# A nanobody against the hydrophobic face of a hamster S100 protein

A phenylalanine near the end of the last helix stood out on this target, an S100 protein from the golden hamster (Mesocricetus auratus). The starting nanobody gathered side chains from CDR1 and CDR2 around its ring. All structures and binding effects described here were computed from models, not measured.

Target sequence: METPLEKALTTMVTTFHKYSGREGSKLTLSRKELKELIKAELSLAEKMKDSSIDNLMKSLDKNSDQEIDFKEYSVFLTTLCMAYNDFFLEDNK

Starting nanobody: EVQLVESGGGLVQAGGSLRLSCAASGFTSDILLMTWYRQAPGKEREWVAAILFDGLIRYADSVKGRFTISRDNSKNTVYLQMNSLKPEDTAVYYCNVKELRIGGPPVEYWGQGTQVTVSS

Here is the predicted structure of the unmutated complex.
């Protein structure tokens, strides 16, 4: 039986592969695929301009090959988690 | 370069209202946590209200129901609408932005503060 946390982890993985298989390498997200993932799966799209997505891509793409591998995608999701964590902890500081 | 420009402070009678603004510019990330703090003379800085990049909002119990935080994405500006002001709301109000960067350390920015004085 899959626990809620295990489901969250598998959802992160399946979401990556849902988009990475569309063009180019199946093991990475292109700029277009990343933009599609963000717009479809995260509430960020209404808060982000296209130029902000380009800047996000540059931040994630450490080897400058214009592709985002699963490790870089995982760092992005972790960054979002840290933002939520900071938000919930503000009044405990 | 990141800049925070606060405005809207002043002197107001108890029961009155003020609207604080914090115009923010120069960020390279849209993953922002924007927060208002306040500090009264002789007291430690107090968290007041926060708005997260996805629109989630939280308030300190002491201001809940009287203060409203909001954000105008088109102007990249955060507001604090302060209604039903009390003398105990007298403080310097600070805008704080935490920019959460991917692949680097998070960066925190503070405004210079704007004075709010509520007379009885």
């Amino acid at each position: 039986m899959e626990t809620p946390l295990e489901k969250a982890l598998t959802t992160m993985v399946t979401t990556f592969h849902k988009y990475s298989g569309r063009e180019g390498s199946k093991l990475t997200l292109s700029r277009k695929e990343l933009k599609e993932l963000i717009k479809a799966e995260l509430s960020l799209a209404e808060k982000m301009k296209d130029s902000s997505i380009d800047n996000l891509m540059k931040s994630l793409d450490k080897n400058s090959d214009q592709e985002i591998d699963f490790k870089e995608y995982s760092v992005f999701l972790t960054t979002l988690c840290m933002a939520y964590n900071d938000f919930f902890l503000e009044d405990n500081k | 370069e990141v800049q925070l420009v606060e405005s809207g402070g002043g002197l107001v009678q108890a029961g009155g209202s003020l609207r604080l603004s914090c115009a923010a510019s120069g960020f390279t990330s849209d993953i922002l946590l924007m927060t208002w703090y306040r500090q009264a003379p002789g007291k430690e800085r107090e968290w007041v209200a926060a708005i997260l990049f996805d629109g989630l909002i939280r308030y300190a119990d002491s201001v809940k129901g009287r203060f409203t935080i909001s954000r105008d994405n088109s102007k990249n500006t955060v507001y604090l609408q302060m209604n039903s002001l009390k003398p105990e709301d007298t403080a310097v109000y600070y805008c704080n932005v935490k920019e959460l960067r991917i692949g680097g350390p998070p960066v925190e920015y503070w405004g210079q503060g704007t004075q709010v004085t509520v007379s009885s």

That phenylalanine was Phe87, with residues numbered sequentially along each chain rather than by an antibody scheme. Each candidate was built from, and compared with, the best design so far, called the reference.

## Position 30 and the CDR2 patch

The first candidate, Asp30→Pro in CDR1, was predicted to improve binding and became the reference. Aspartate had touched the target's Met48 and hydrogen-bonded to Ser52, whereas proline only grazed Leu44 and Glu46. The benefit may have come from reshaping the loop: the binder's Thr28 gained a backbone hydrogen bond to Asn55, and its Leu32 met Leu80 and Ala83 as Ile31 left Leu80.

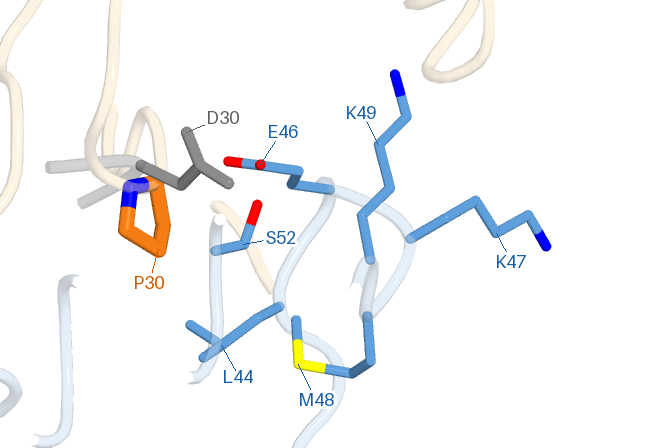
Asp30→Pro near the target's Leu44, Glu46, Met48 and Ser52, with the old side chain gray, the new one orange and target residues blue. The close-ups each come from a single predicted structure, whose polar contacts are dashed; only those that persist from model to model count as bonds in the text.

Leu52→Met in CDR2 left predicted binding essentially unchanged, and the reference stayed. Both hydrophobic side chains covered the target's Ala83, Tyr84 and Phe87.

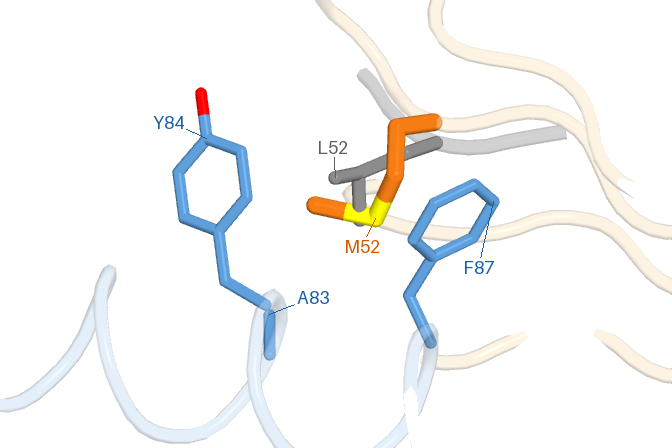
Leu52→Met beside the target's Ala83, Tyr84 and Phe87.

## Polar contacts along the last helix

Gly103→Ser in CDR3 was predicted to impair binding. Glycine's backbone had hydrogen-bonded to the target's Thr79, and serine made no lasting contact to replace that bond.

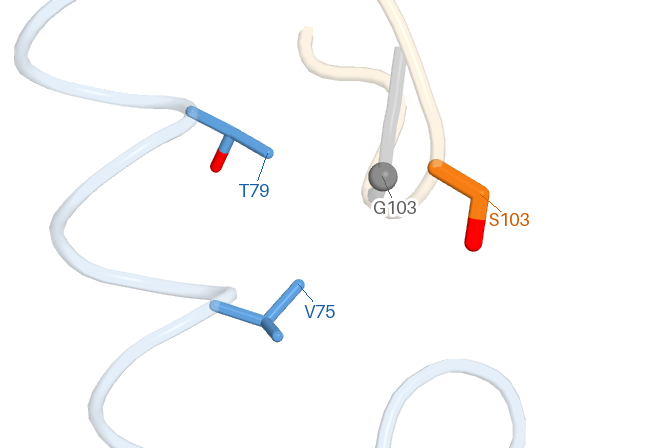
Gly103→Ser near the target's Val75 and Thr79.

With Arg58→Phe in CDR2, predicted binding fell sharply. Arginine had lain against the target's Phe87 and Phe88 and hydrogen-bonded to their backbone, which a phenyl ring cannot do. The candidate could not be placed reliably on the target, so its new contacts were unknown.

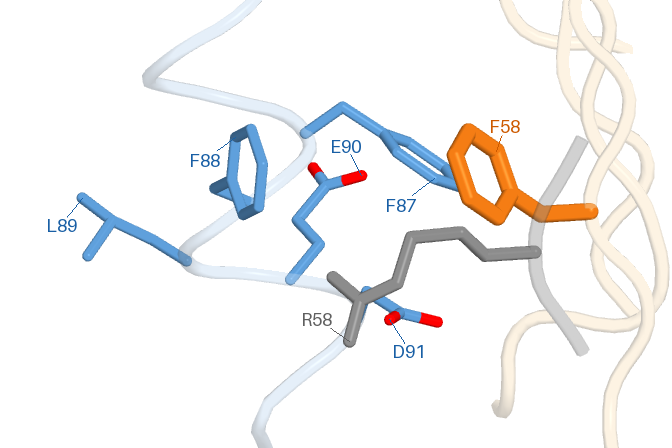
Arg58→Phe by the target's Phe87, Phe88 and Asp91.

Leu100→Lys in CDR3 reduced predicted binding. The side chain moved from the target's Thr79 to Met82 and Asp86, forming a salt bridge with the latter. But the binder's Lys98 lost its own bridge to Asp86, and Thr28 lost its bond to Asn55. The new charge apparently just displaced an existing partner.

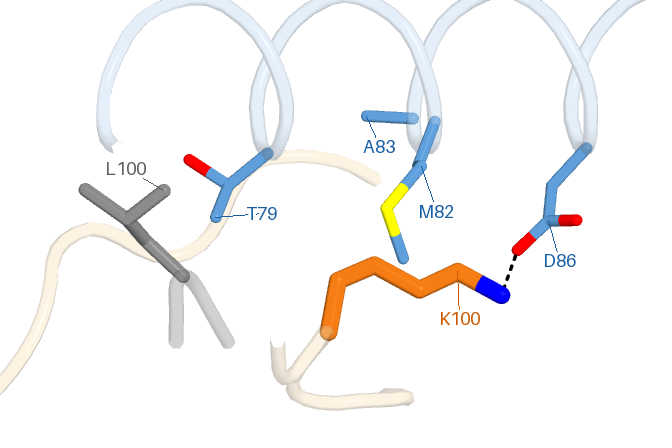
Leu100→Lys near the target's Thr79, Met82 and Asp86, with the old binder laid onto the new pose.

## CDR1 and CDR2 around Leu44 and Tyr84

Combining Pro30→Asp in CDR1 with Phe53→Tyr and Leu56→Ile in CDR2 was predicted to impair binding greatly. Tyrosine added a hydrogen bond to the backbone of the target's Leu80, isoleucine reached Tyr84, and aspartate regained Ser52. Yet the binder's Thr28 and Leu32 lost the contacts that had arrived with proline. That implicated the reversal, although the other substitutions may have contributed.

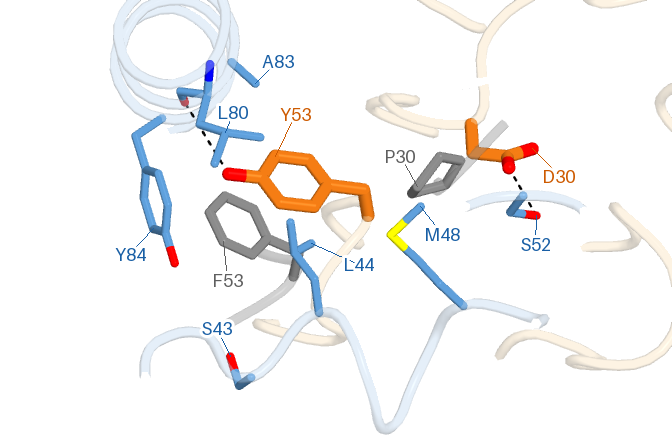
Phe53→Tyr and Pro30→Asp among the target's Leu44, Ser52, Leu80 and Tyr84.

Predicted binding was also much reduced by Leu32→Phe in CDR1 together with Leu52→Ile and Leu56→Ala in CDR2. Phe32 lost the target's Leu80, Ile52 lost Ala83, and the small Ala56 still touched Phe87. All remained hydrophobic, so shape and size may have mattered.

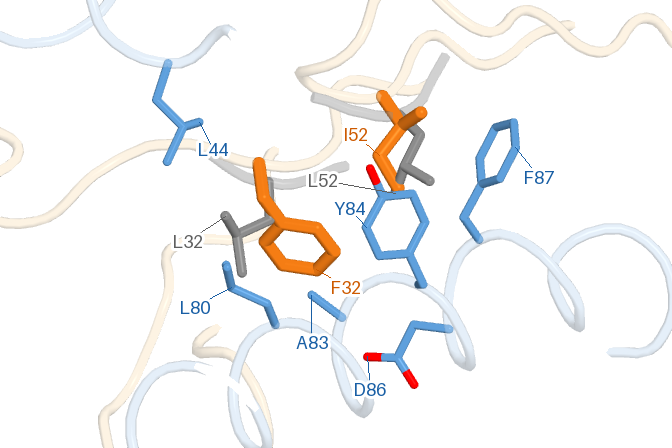
Leu52→Ile and Leu32→Phe by the target's Leu80, Ala83, Tyr84 and Phe87.

Next came Thr28→Lys and Ser29→Asp in CDR1 with Phe53→Ile in CDR2, and predicted binding declined. Lys28 kept the backbone bond to the target's Asn55, and Asp29 only brushed Asn55 and Leu56. Ile53 retained Leu44 but lost Leu80 and Tyr84, suggesting that an aromatic ring spanned this patch better.

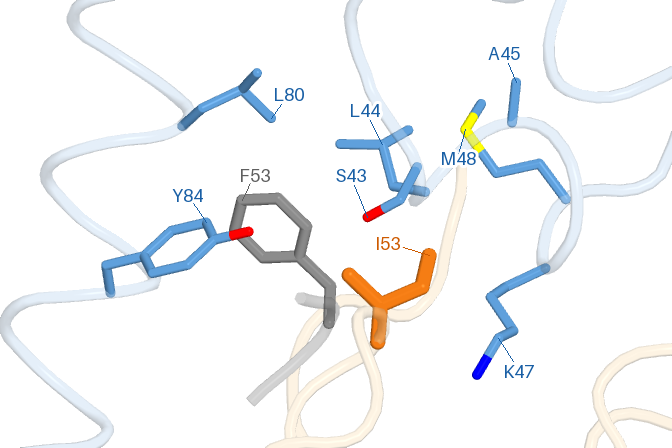
Phe53→Ile near the target's Leu44, Leu80 and Tyr84.

Pro30→Arg in CDR1 was predicted to impair binding severely. Arginine made fuller contact than proline, lying against the target's Leu44 and Met48, so the contacts did not explain the drop. Losing proline's backbone constraint was one possible cause.

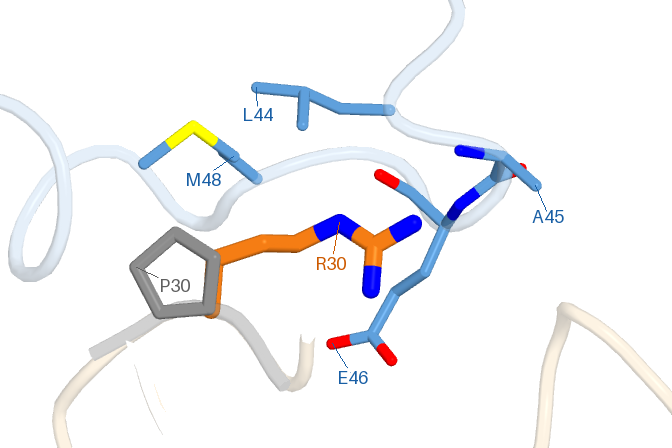
Pro30→Arg beside the target's Leu44, Glu46 and Met48.

## Across the face, from Asn55 to Asp91

Ser29→Leu in CDR1, with Leu100→Met and Arg101→Lys in CDR3, improved predicted binding, and all were carried into the new reference. Serine had scarcely reached the target's Glu46, whereas leucine settled against Asn55 and Leu56. Met100 traded Thr79 for Phe76, which the binder's Ile102 gave up, and position 101 still only skimmed Thr79. Better hydrophobic coverage was a plausible cause, but no substitution was tested alone.

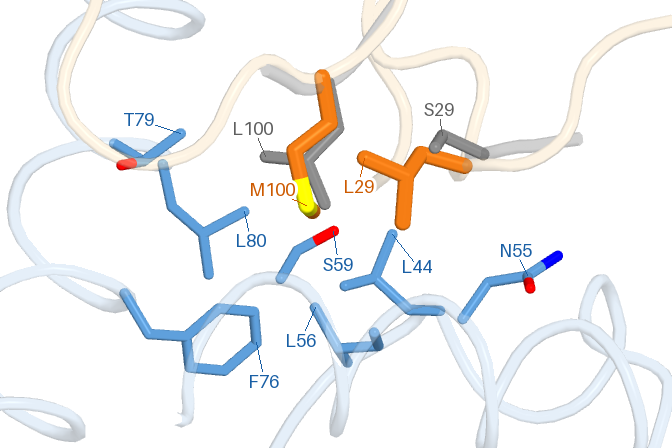
Leu100→Met and Ser29→Leu near the target's Asn55, Leu56, Phe76 and Thr79.

A candidate carrying Leu32→Ile in CDR1 with Asp54→Ser and Ile57→Leu in CDR2 was predicted to impair binding. Ile32 lost the target's Leu80, and Ser54 kept the hydrogen bond to Tyr84 without aspartate's packing. Position 57 remained marginal, while the neighbouring Arg58 lost its bond to the Phe87 backbone. Any of these losses could have contributed.

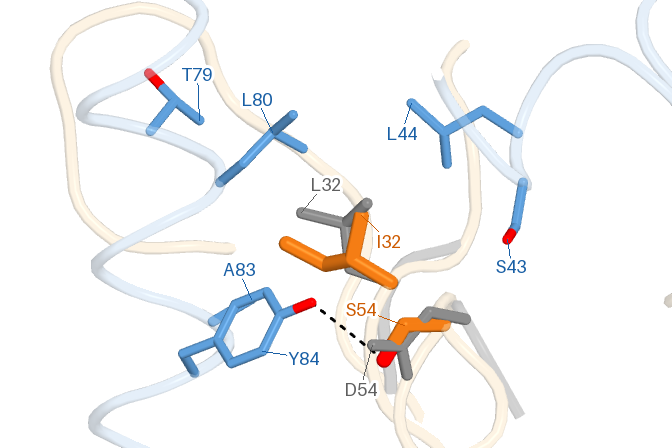
Leu32→Ile and Asp54→Ser by the target's Leu80, Ala83 and Tyr84.

On this reference, Leu52→Met in CDR2 made no clear difference to predicted binding and was not kept. Methionine again matched leucine's contacts with the target's Ala83, Tyr84 and Phe87.

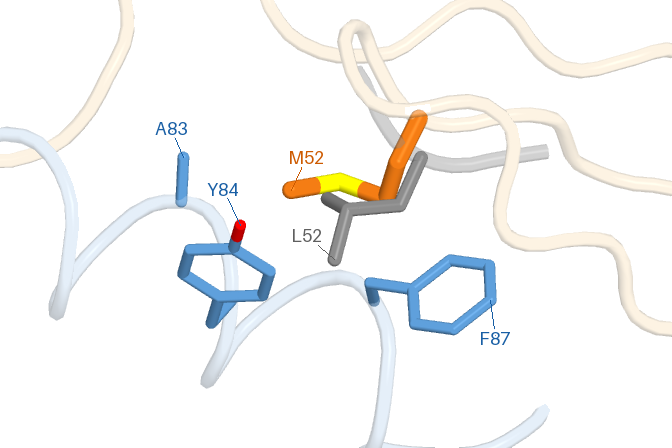
Leu52→Met with the target's Ala83, Tyr84 and Phe87.

Leu32→Lys and Leu33→Ser in CDR1, plus Gly103→Glu in CDR3, lowered predicted binding. Lys32 left the target's Leu80 and Ala83, and Ser33 lost Asp86 and hardly reached Phe87. Glu103 exchanged the Thr79 bond for a salt bridge to Lys62, which apparently could not offset the missing hydrophobic contacts.

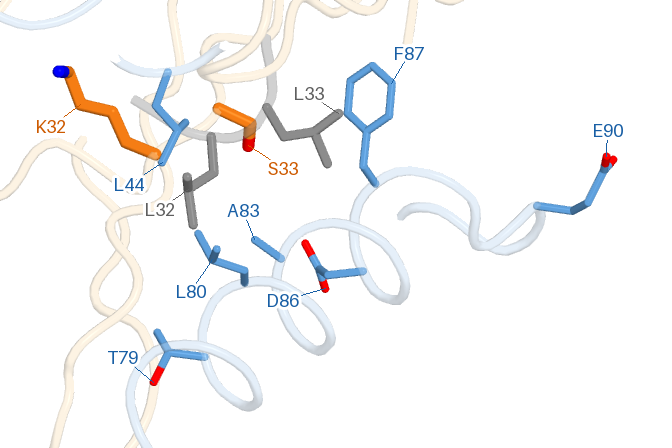
Leu32→Lys and Leu33→Ser near the target's Leu80, Ala83, Asp86 and Phe87.

Arg58→Trp in CDR2, with Lys101→Thr and Gly103→Leu in CDR3, brought a large fall in predicted binding. Tryptophan touched the target's Phe87 and Asp91 but lacked arginine's backbone hydrogen bonds and the salt bridge it made to Asp91 in this reference. Thr101 stayed peripheral, and Leu103 kept the Thr79 bond while adding Val75 and Thr78. Given the earlier phenylalanine result, position 58 was the likeliest cause.

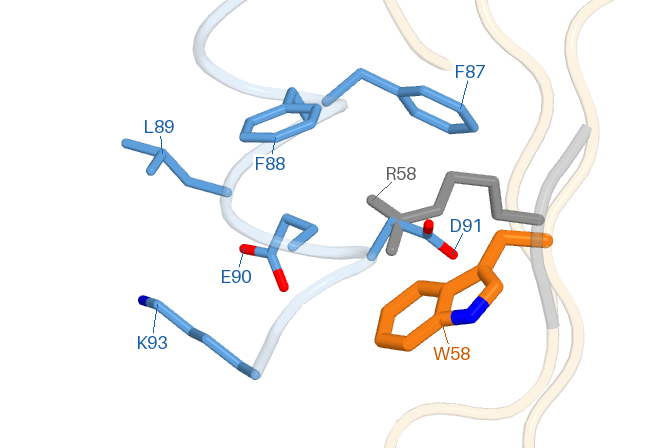
Arg58→Trp beside the target's Phe87, Phe88 and Asp91.

## Around Ala83, Asp86 and Phe87

Leu33→Ile in CDR1 was predicted to improve binding, and this candidate became the reference. Both isomers touched the target's Asp86 and Phe87. Elsewhere, the binder's Pro105 gained Met82 and Pro106 gained Asp86, while Tyr37 lost a hydrogen bond to Glu90 and Leu52 left Ala83. Isoleucine's branching may have helped CDR3 settle against the helix.

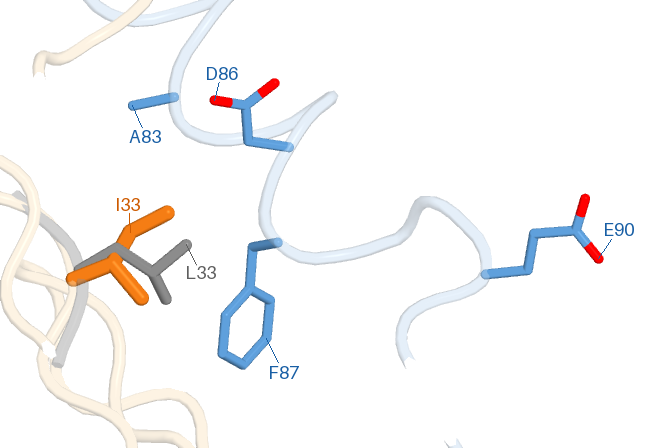
Leu33→Ile by the target's Ala83, Asp86, Phe87 and Glu90.

Predicted binding held level when Leu52→Met was tried in this CDR2, so leucine stayed. Either residue contacted the target's Tyr84 and Phe87, and the return of the binder's Tyr37 bond to Glu90 brought no evident benefit.

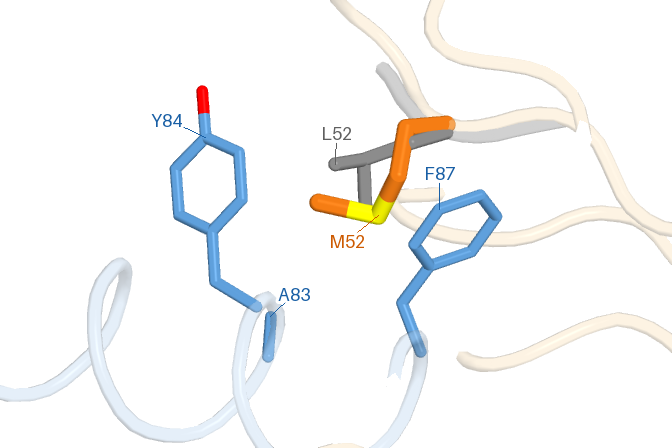
Leu52→Met near the target's Ala83, Tyr84 and Phe87.

Leu29→Ser and Leu32→Gln in CDR1, with Met100→Tyr in CDR3, reduced predicted binding. Neither polar CDR1 residue kept a stable contact. Tyr100 left the target's Phe76 for Met82, Ala83 and a hydrogen bond to Asp86, while the backbone bonds from the binder's Thr28 and Gly103 disappeared. Tyrosine's gains seemed insufficient to cover these losses.

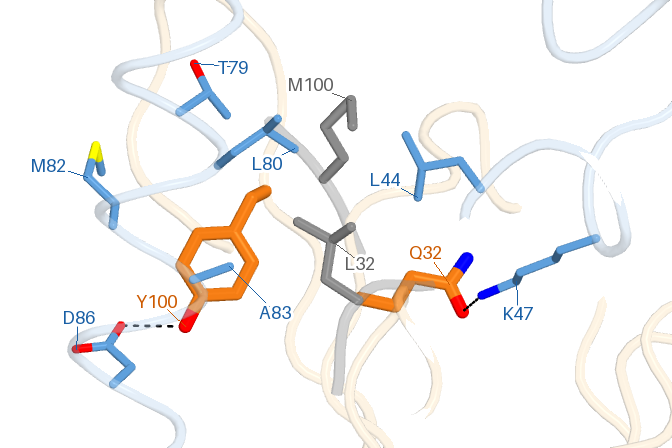
Met100→Tyr and Leu32→Gln near the target's Leu80, Met82, Ala83 and Asp86.

## What the target wants

The best design was the Leu33→Ile candidate, which also carried Asp30→Pro, Ser29→Leu, Leu100→Met and Arg101→Lys. Its predicted binding was far better than the starting nanobody's, and its interface was modelled with confidence.

Final nanobody: EVQLVESGGGLVQAGGSLRLSCAASGFTLPILIMTWYRQAPGKEREWVAAILFDGLIRYADSVKGRFTISRDNSKNTVYLQMNSLKPEDTAVYYCNVKEMKIGGPPVEYWGQGTQVTVSS

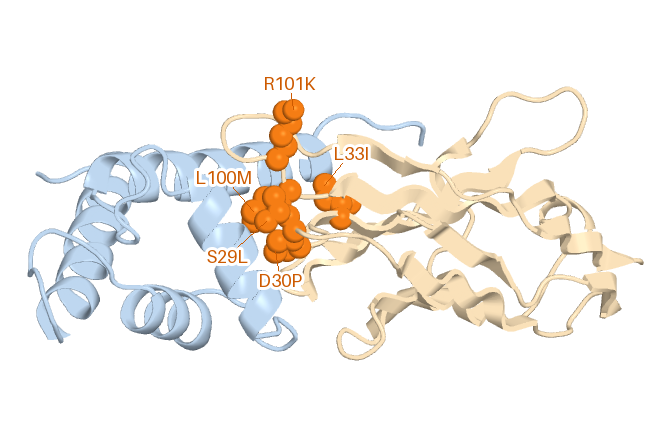
The whole final complex, with the target pale blue, the binder pale orange and side chains that differ from the start as orange spheres.

The predictions favored well-fitted hydrophobic coverage. In CDR1, that meant proline at 30, isoleucine at 33 against the target's Phe87, and leucines at 29 and 32 against its Leu56 and Leu80. In CDR2, leucine or methionine suited 52, and Phe53 spanned the target's Leu44, Leu80 and Tyr84. In CDR3, Met100 covered the target's Phe76 and Ile102 its Leu60. Support for the choices at 29, 32, 53 and 100 came mostly from combined substitutions, and 102 was never varied.

The favored polar contacts ran from the binder's Arg58 to the Phe87 backbone, Asp54 to Tyr84, Lys98 to Asp86, and the backbones of Thr28 and Gly103 to Asn55 and Thr79. The predictions argued against aromatics at 58, arginine or aspartate at 30, serine at 103, lysine at 100 and, less directly, polar residues at 32 and 33. A new salt bridge or hydrogen bond did not pay when established contacts were lost along with it.